Redesigning a minibinder for a GreA/GreB domain protein

Our target is the transcription elongation factor GreA/GreB C-terminal domain-containing protein from Terriglobia.

Target sequence: MSFLDNLENNLKALESQEERDPEKIRRDQQRREEERNAALLRAPHLDALKDSEFTSNLLTECRTVGRAQRVLVRFTWIGENLRLDAGDKRMELTPTSEGIVAVYSVGGAEVRRAPVDVQADDPAALARAWLI

Starting binder: SLLAFIKEKGLTPEDLINMAYMEYDDAWVQLMIELKEDGTGRIYFLMDDGDIELEEDFEIEVDGDEFEFTEEVIDKAEDKAVEFVKSIVEELQ

Here is the predicted structure of the unmutated complex.
Amino acid sequence: MSFLDNLENNLKALESQEERDPEKIRRDQQRREEERNAALLRAPHLDALKDSEFTSNLLTECRTVGRAQRVLVRFTWIGENLRLDAGDKRMELTPTSEGIVAVYSVGGAEVRRAPVDVQADDPAALARAWLI
Amino acid sequence: SLLAFIKEKGLTPEDLINMAYMEYDDAWVQLMIELKEDGTGRIYFLMDDGDIELEEDFEIEVDGDEFEFTEEVIDKAEDKAVEFVKSIVEELQ
Repeated sequence: MSFLDNLENNLKALESQEERDPEKIRRDQQRREEERNAALLRAPHLDALKDSEFTSNLLTECRTVGRAQRVLVRFTWIGENLRLDAGDKRMELTPTSEGIVAVYSVGGAEVRRAPVDVQADDPAALARAWLI
Repeated sequence: SLLAFIKEKGLTPEDLINMAYMEYDDAWVQLMIELKEDGTGRIYFLMDDGDIELEEDFEIEVDGDEFEFTEEVIDKAEDKAVEFVKSIVEELQ
């Protein structure tokens, strides 16, 4: 097998890889770009959730209300989400490109969701509305 | 200190896992679990004043190229927290 034959075969193999599924490659690139852009848009909301007095006060108020009702409340950071569990009830604070959303579940099934404004909303009222 | 409190009260691993309400001399102590998208995480006790006591880093094996926060992965993180808490109590015995 000559050098030119090897070179030609290598060039054809490279062309075949690039042409094998160009629509899949284009979709994958677009998906990655969309994910990056979405992350950039939600980053300020994630920062607000992690760093605000609202969150610290929410955890304290949920603990206070839970204690009064003899319900154990647990807190877990799952990636960018703050998950609060009280028995079979869950409130998960999820940063999105449009803001922070509280997703409420009972027995593993979503029952409602609502926006949360960490600058304007009252964490004590949120805790009471969730747990009482 | 938190270790001294655990020893004085004779707290069990179950007590520590359920410490969301635990009063510690008119303050609170909260078990926290953090799990990141790369499968690394941290377990720690958060004190009322923002200090962290008793902490351990952990890692969960991640399959494939895409990480997802499945219930299985979250259960593994909780298992790490149970192991950590058990080790604390065992060292005080």

All the structures and binding effects here are computed predictions, not experimental measurements.

1. The starting design is our baseline, and we begin with Y24P, which replaces a loop tyrosine that has no steady contact with the target. When it is modeled, the complex is about as stable as before. Proline makes no lasting contact either, so we keep the baseline.

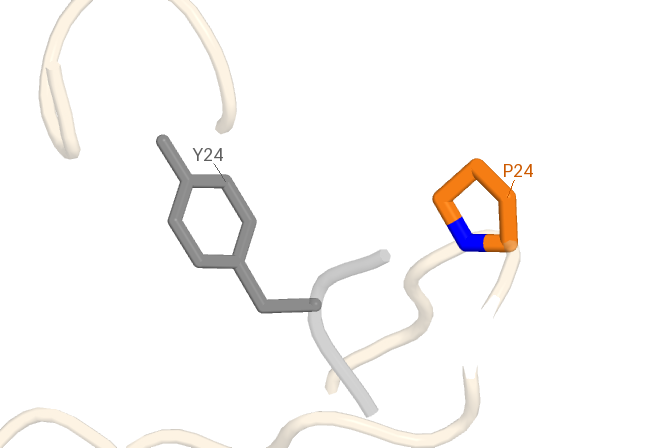
Y24P, with the old binder overlaid on the new pose, the old side chain gray and the new one orange; target residues, otherwise blue, are too distant to draw. Throughout, dashed lines are the polar contacts of just the one model drawn; the text follows the consensus of the predictions, so the two can differ.

2. Next come Y21Q and E71D. In a loop, Y21 rests against target R67 and L72 and hydrogen-bonds to the backbone of V71 and V73; in helix 3, E71 forms salt bridges with target R83 and R90. The variant is predicted to bind about as well as the baseline, which stays. Q21 only grazes target R63 and R67, and D71 has no steady partner. The contacts do not explain why these losses cost so little.

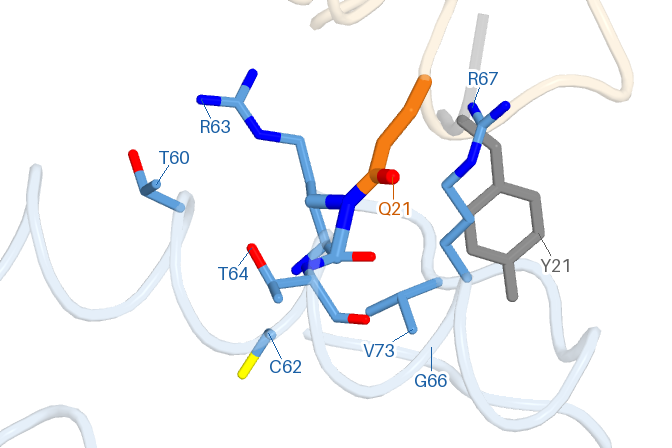
Y21Q beside target residues including R63, G66, R67 and V73.

3. Now take M47A in strand 2 and E78W in helix 3, where neither original residue engages the target. For this variant, the predicted strength of binding grows. A47 remains uninvolved, but W78 lies against target R74 and hydrogen-bonds to T76, while binder I33 gains a backbone hydrogen bond with target F75. Tryptophan's broad ring and donor NH plausibly suit this patch, though this variant alone cannot divide the credit. Both replacements enter the baseline.

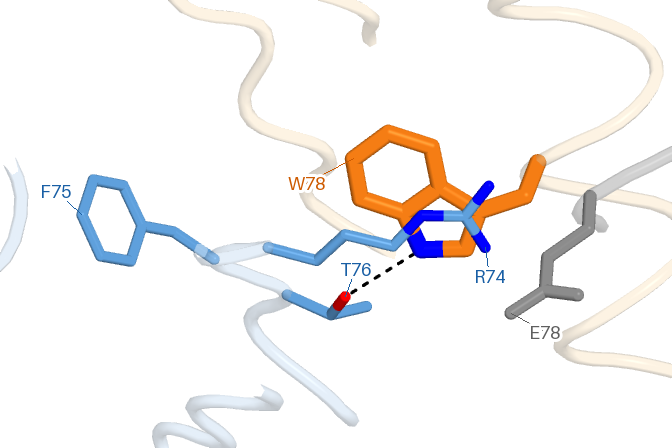
E78W with target R74, F75 and T76.

4. Q30L replaces a strand 1 glutamine that sits against target R63 and F75. Binding is expected to decrease relative to the baseline, so Q30 stays. Leucine keeps only the F75 contact, suggesting that glutamine's polar end is useful here.

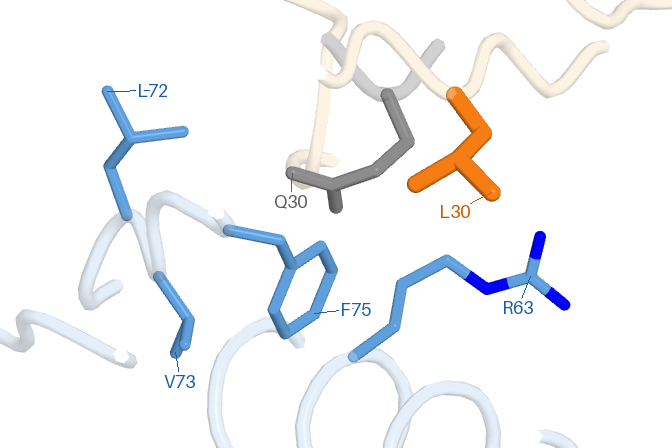
Q30L with target R63, L72, V73 and F75.

5. Consider W28E with Q30R. The loop's W28 leans on target R63 and R67, and Q30 on target R63 and F75. Were the binder to take on both, we would expect essentially no change in binding, and neither is kept. E28 just brushes target T60, while R30 hydrogen-bonds to it and meets target L59 and F75. Binder M32 also reaches L59, so gains may offset losses.

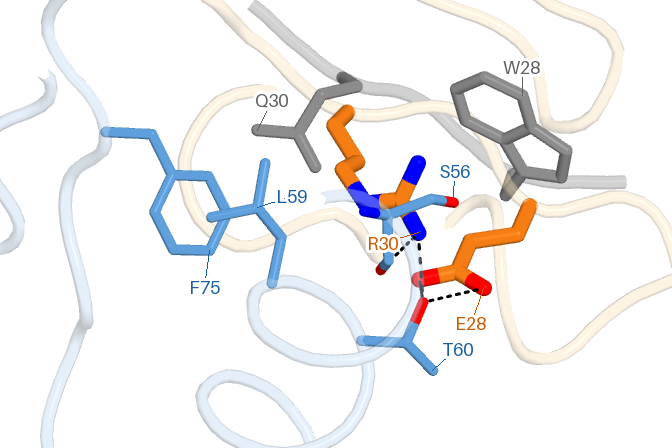
Q30R and W28E with target S56, L59, T60 and F75, the old binder overlaid on the new pose.

6. I33Y and L35I both fall in strand 1. Backbone hydrogen bonds join I33 to target F75 and W77, and L35 to target W77 and G79; I33 also touches target T76. The modeled complex is greatly destabilized, and the baseline stands. Although I35 reaches target I78, the pose shifts, Y33 lacks the bond to F75, and binder W78 loses its bond to T76. Tyrosine may crowd the site, but either replacement could contribute.

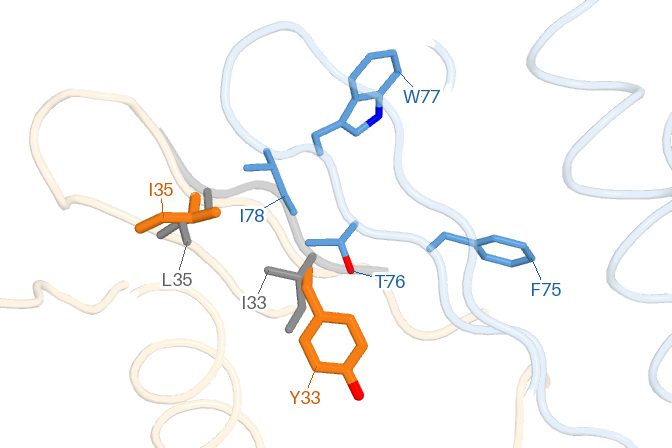
I33Y and L35I along target F75, T76, W77 and I78.

7. We return to Y24P on the current baseline, where the tyrosine still has no steady target partner. The variant is predicted to be the stronger binder and becomes the baseline. P24 grazes target R67, and binder Q30 and M32 settle against target L59. Proline may stiffen the loop in a way that pays off only once M47A and E78W are present.

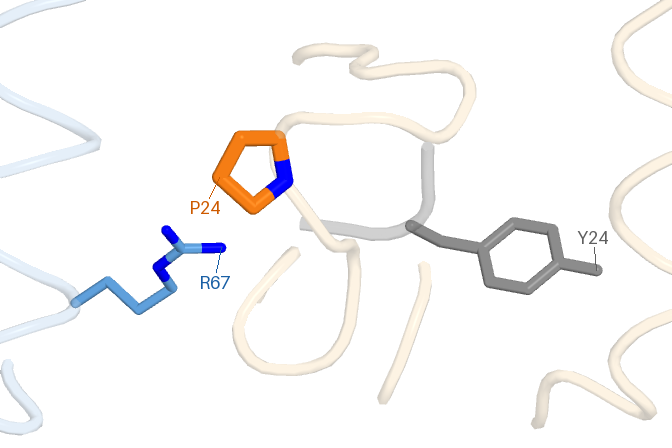
Y24P near target R67, with the old binder overlaid on the new pose.

8. I17F enlarges a helix 2 residue that lightly touches target R63 and L72. The computed strength of binding shrinks, so I17 remains. F17 only skims L72, the pose moves, and binder Q30 and M32 leave target L59. Perhaps the ring disturbs how the binder sits.

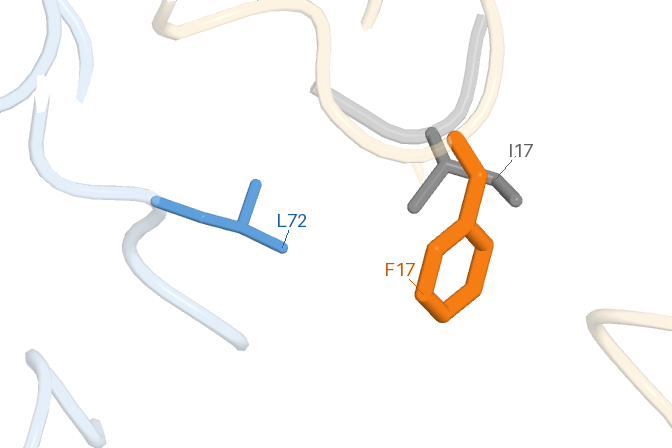
I17F near target L72.

9. We revisit Q30L, with the glutamine now against target L59 and F75. Binding is expected to fall below the baseline, and we again keep Q30. Leucine holds F75, but neither it nor binder M32 retains L59. A shorter, branched, nonpolar side chain seems a poor match in both settings.

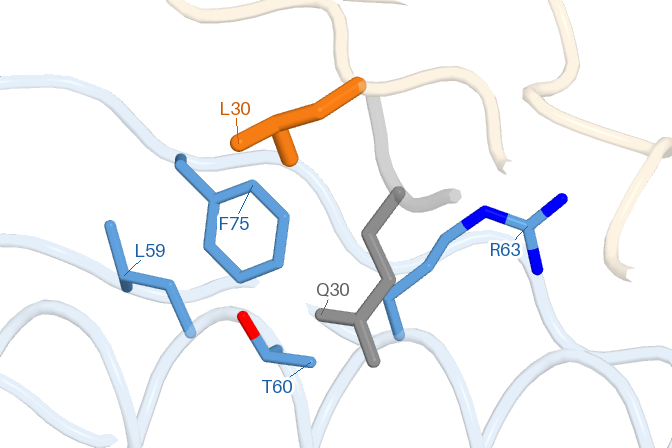
Q30L with target L59, T60, R63 and F75.

10. N18Y and W28Y alter loop residues with only glancing contacts, N18 to target R63 and L72, and W28 to target R67. Adopting them would bring a large predicted loss of binding, so the baseline holds. Neither tyrosine engages the target. Binder Y21 and M22 gain target L72, and binder E34 forms a salt bridge with target K50. However, binder Q30 loses target L59 and F75, and binder M32 loses L59, which probably matters more.

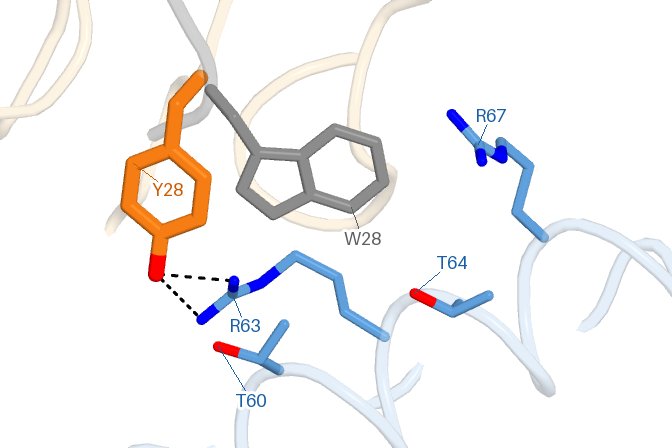
W28Y with target T60, R63, T64 and R67.

11. Next we pair I17E with L31Y. I17 brushes target R63 and L72, while L31, in strand 1, brushes target R63 and F75. In the model, the complex is destabilized, and both are dropped. E17 loses contact and Y31 grazes F75. The binder shifts, finding new contacts with target V73, W77 and R63, but its Q30 and M32 leave target L59. That departure may be the cost, though we cannot assign it to one replacement.

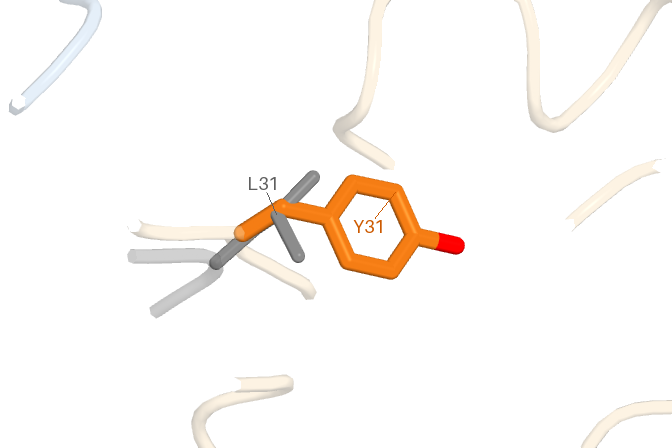
L31Y, with no target residue near enough to draw.

12. I33V trims one carbon from the residue that touches target T76 and pairs with the backbone of F75 and W77. This variant is computed to be the stronger binder, and we carry it forward. Valine preserves those contacts, and binder P24 now rests against target R67. A smaller side chain that still favors a strand may let the partners seat more comfortably.

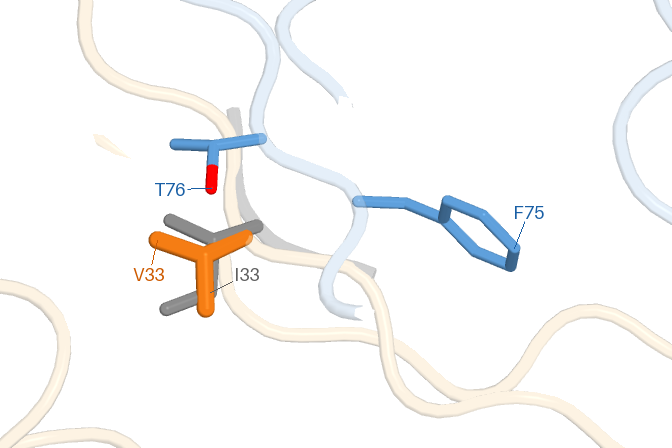
I33V with target F75 and T76.

13. V33H replaces that same valine beside target T76, and E34Y its strand neighbor, which lies against target W77. With both, predicted binding strength shrinks sharply, so neither is kept. The backbone pairing survives and Y34 still meets W77, but H33 now hydrogen-bonds to T76 while binder W78 no longer does. Competition for that threonine is plausible, though E34Y may share the blame.

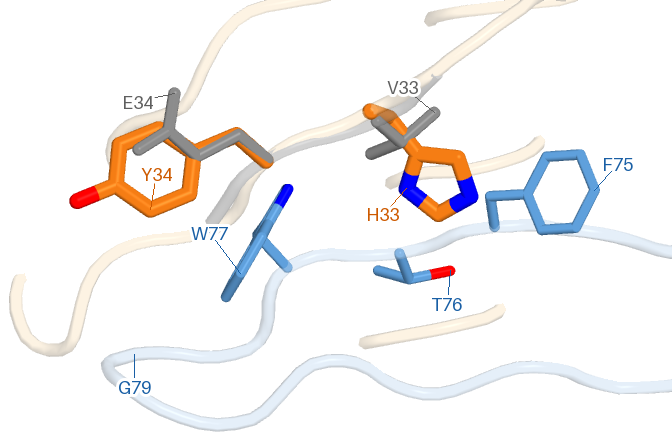
V33H and E34Y with target F75, T76, W77 and G79.

14. Q30M replaces the glutamine, which in this baseline touches target R63 and F75. We expect binding to decrease, and Q30 stays. M30 contacts target L59 and F75, binder M32 trades L59 for target W77, and binder P24 loosens from target R67. Since unbranched methionine also falls short, polarity seems to matter beyond shape.

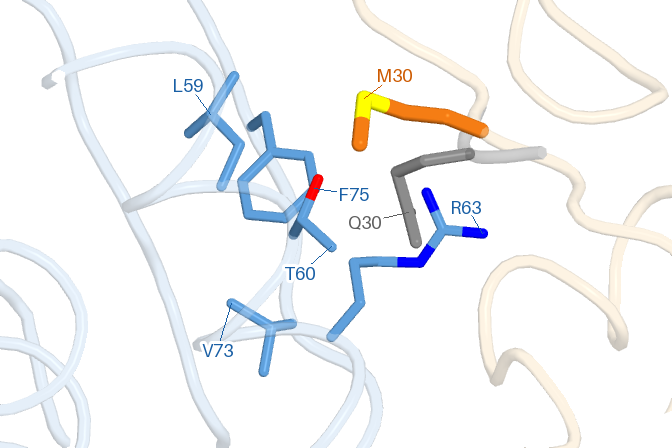
Q30M with target L59, T60, R63, V73 and F75.

15. L35F changes the residue whose backbone bonds to target W77 and G79. Were the binder to adopt it, the predicted result would be a loss of binding, so leucine remains. F35 makes the same bonds, and the contacts leave the decline unexplained.

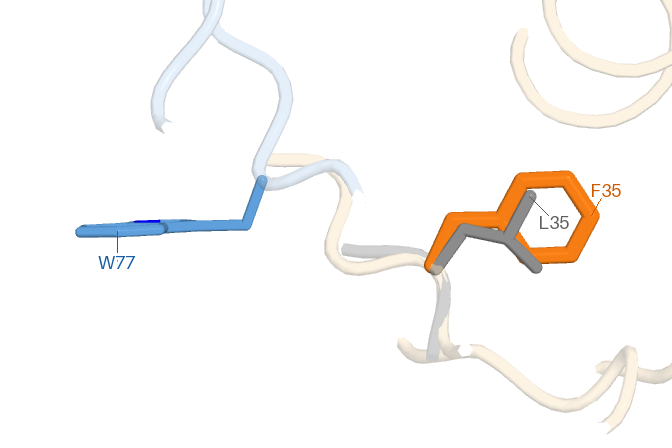
L35F beside target W77.

16. M32I replaces the strand 1 methionine lying against target L59 and F75. The modeled complex is about equally stable, and the baseline is unchanged. I32 only skims target L59, F75 and W77, but binder Q30 gains a hydrogen bond to target R63, which may compensate.

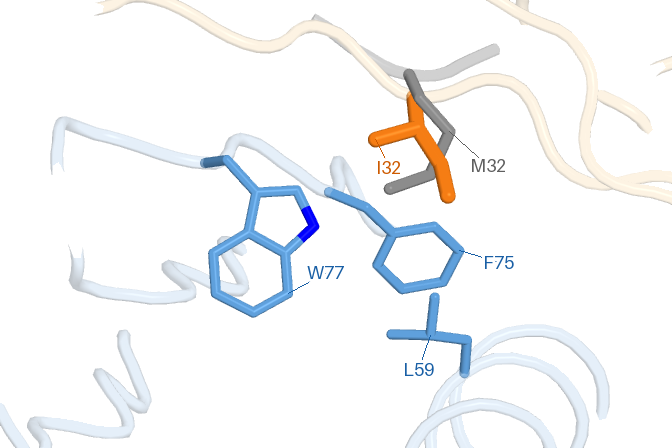
M32I with target L59, F75 and W77.

17. V33R puts arginine where valine touches target T76 and pairs with F75 and W77. The variant is predicted to be the weaker binder, so we keep valine. R33 retains those contacts and hydrogen-bonds to T76, but sits near target R74, and binder W78 loses its T76 bond. Charge repulsion and competition for the threonine are both likely costs.

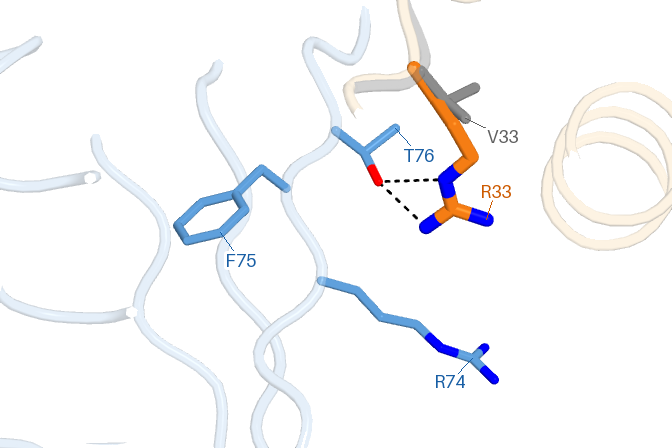
V33R with target R74, F75 and T76.

18. W78E restores glutamate where tryptophan lies against target R74 and bonds to T76. Computed binding strength drops steeply, and W78 stays. E78 has no steady partner, and other links go too: binder P24 to target R67, binder V33 to target F75, and binder E71 to target R83. With A47 still present, this isolates the tryptophan, which appears to steady the wider interface.

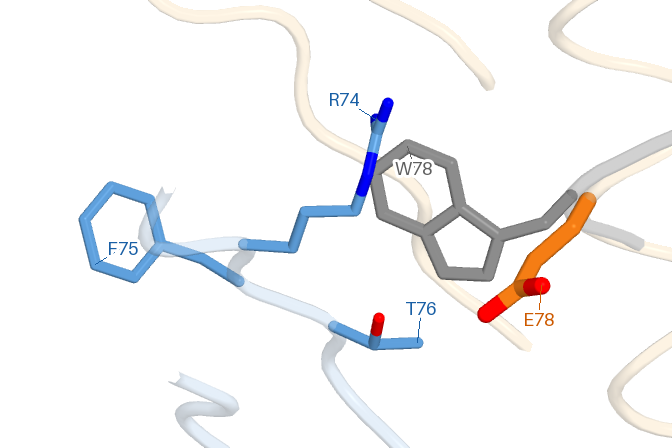
W78E with target R74, F75 and T76.

19. F69R replaces a loop phenylalanine resting on target I78 and G79. Binding is expected to fall far below the baseline, so F69 is retained. R69 keeps I78 and bonds through its backbone to target R83, and binder D75 gains a salt bridge with target R74. Yet the G79 contact disappears, as does binder E71's bridge to R83. A positive charge probably suits this nonpolar spot near an arginine poorly.

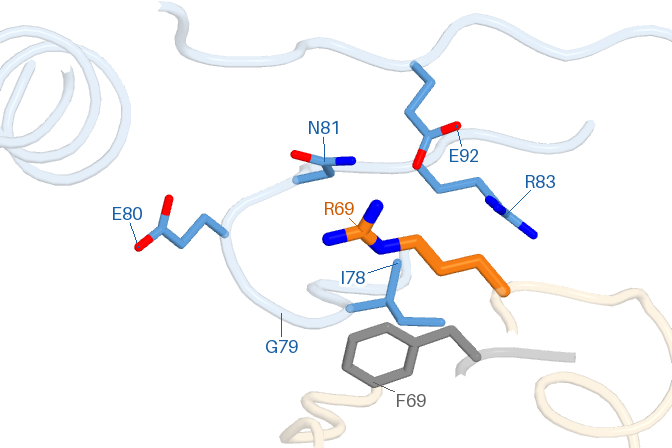
F69R with target residues including I78, G79 and R83.

The best design overall is variant 12, carrying Y24P, I33V, M47A and E78W. It is predicted to bind far better than the starting design, with a confidently modeled interface.

Final binder: SLLAFIKEKGLTPEDLINMAYMEPDDAWVQLMVELKEDGTGRIYFLADDGDIELEEDFEIEVDGDEFEFTEEVIDKAWDKAVEFVKSIVEELQ

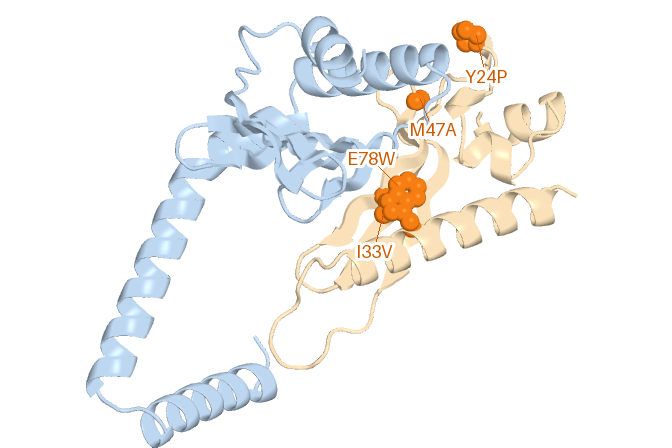
The final complex, with the target pale blue, the binder pale orange and side chains that differ from the start as orange spheres.

So what does this target want? The predictions favor a binder strand whose backbone, at positions 33 and 35, pairs with target F75, W77 and G79, with compact valine at 33 and leucine at 35. Alongside it, they favor tryptophan at 78 against target R74 and T76, and phenylalanine at 69 joining binder I74 on target I78.

Near target L59, R63 and F75, they favor polar glutamine at 30 and nonpolar methionine or isoleucine at 32, with proline at 24 helping in the improved background. Binder D48 bridges to target R63, and binder E71 to target R83 and R90, although the E71 bridges appear dispensable in one early paired variant.

The predictions argue against leucine or methionine at 30, phenylalanine at 17 or 35, arginine at 33 or 69, and glutamate at 78. Rings at 33, tried only in pairs, also look risky, as does any change that pulls the strand off target L59 or breaks the bond from binder W78 to target T76.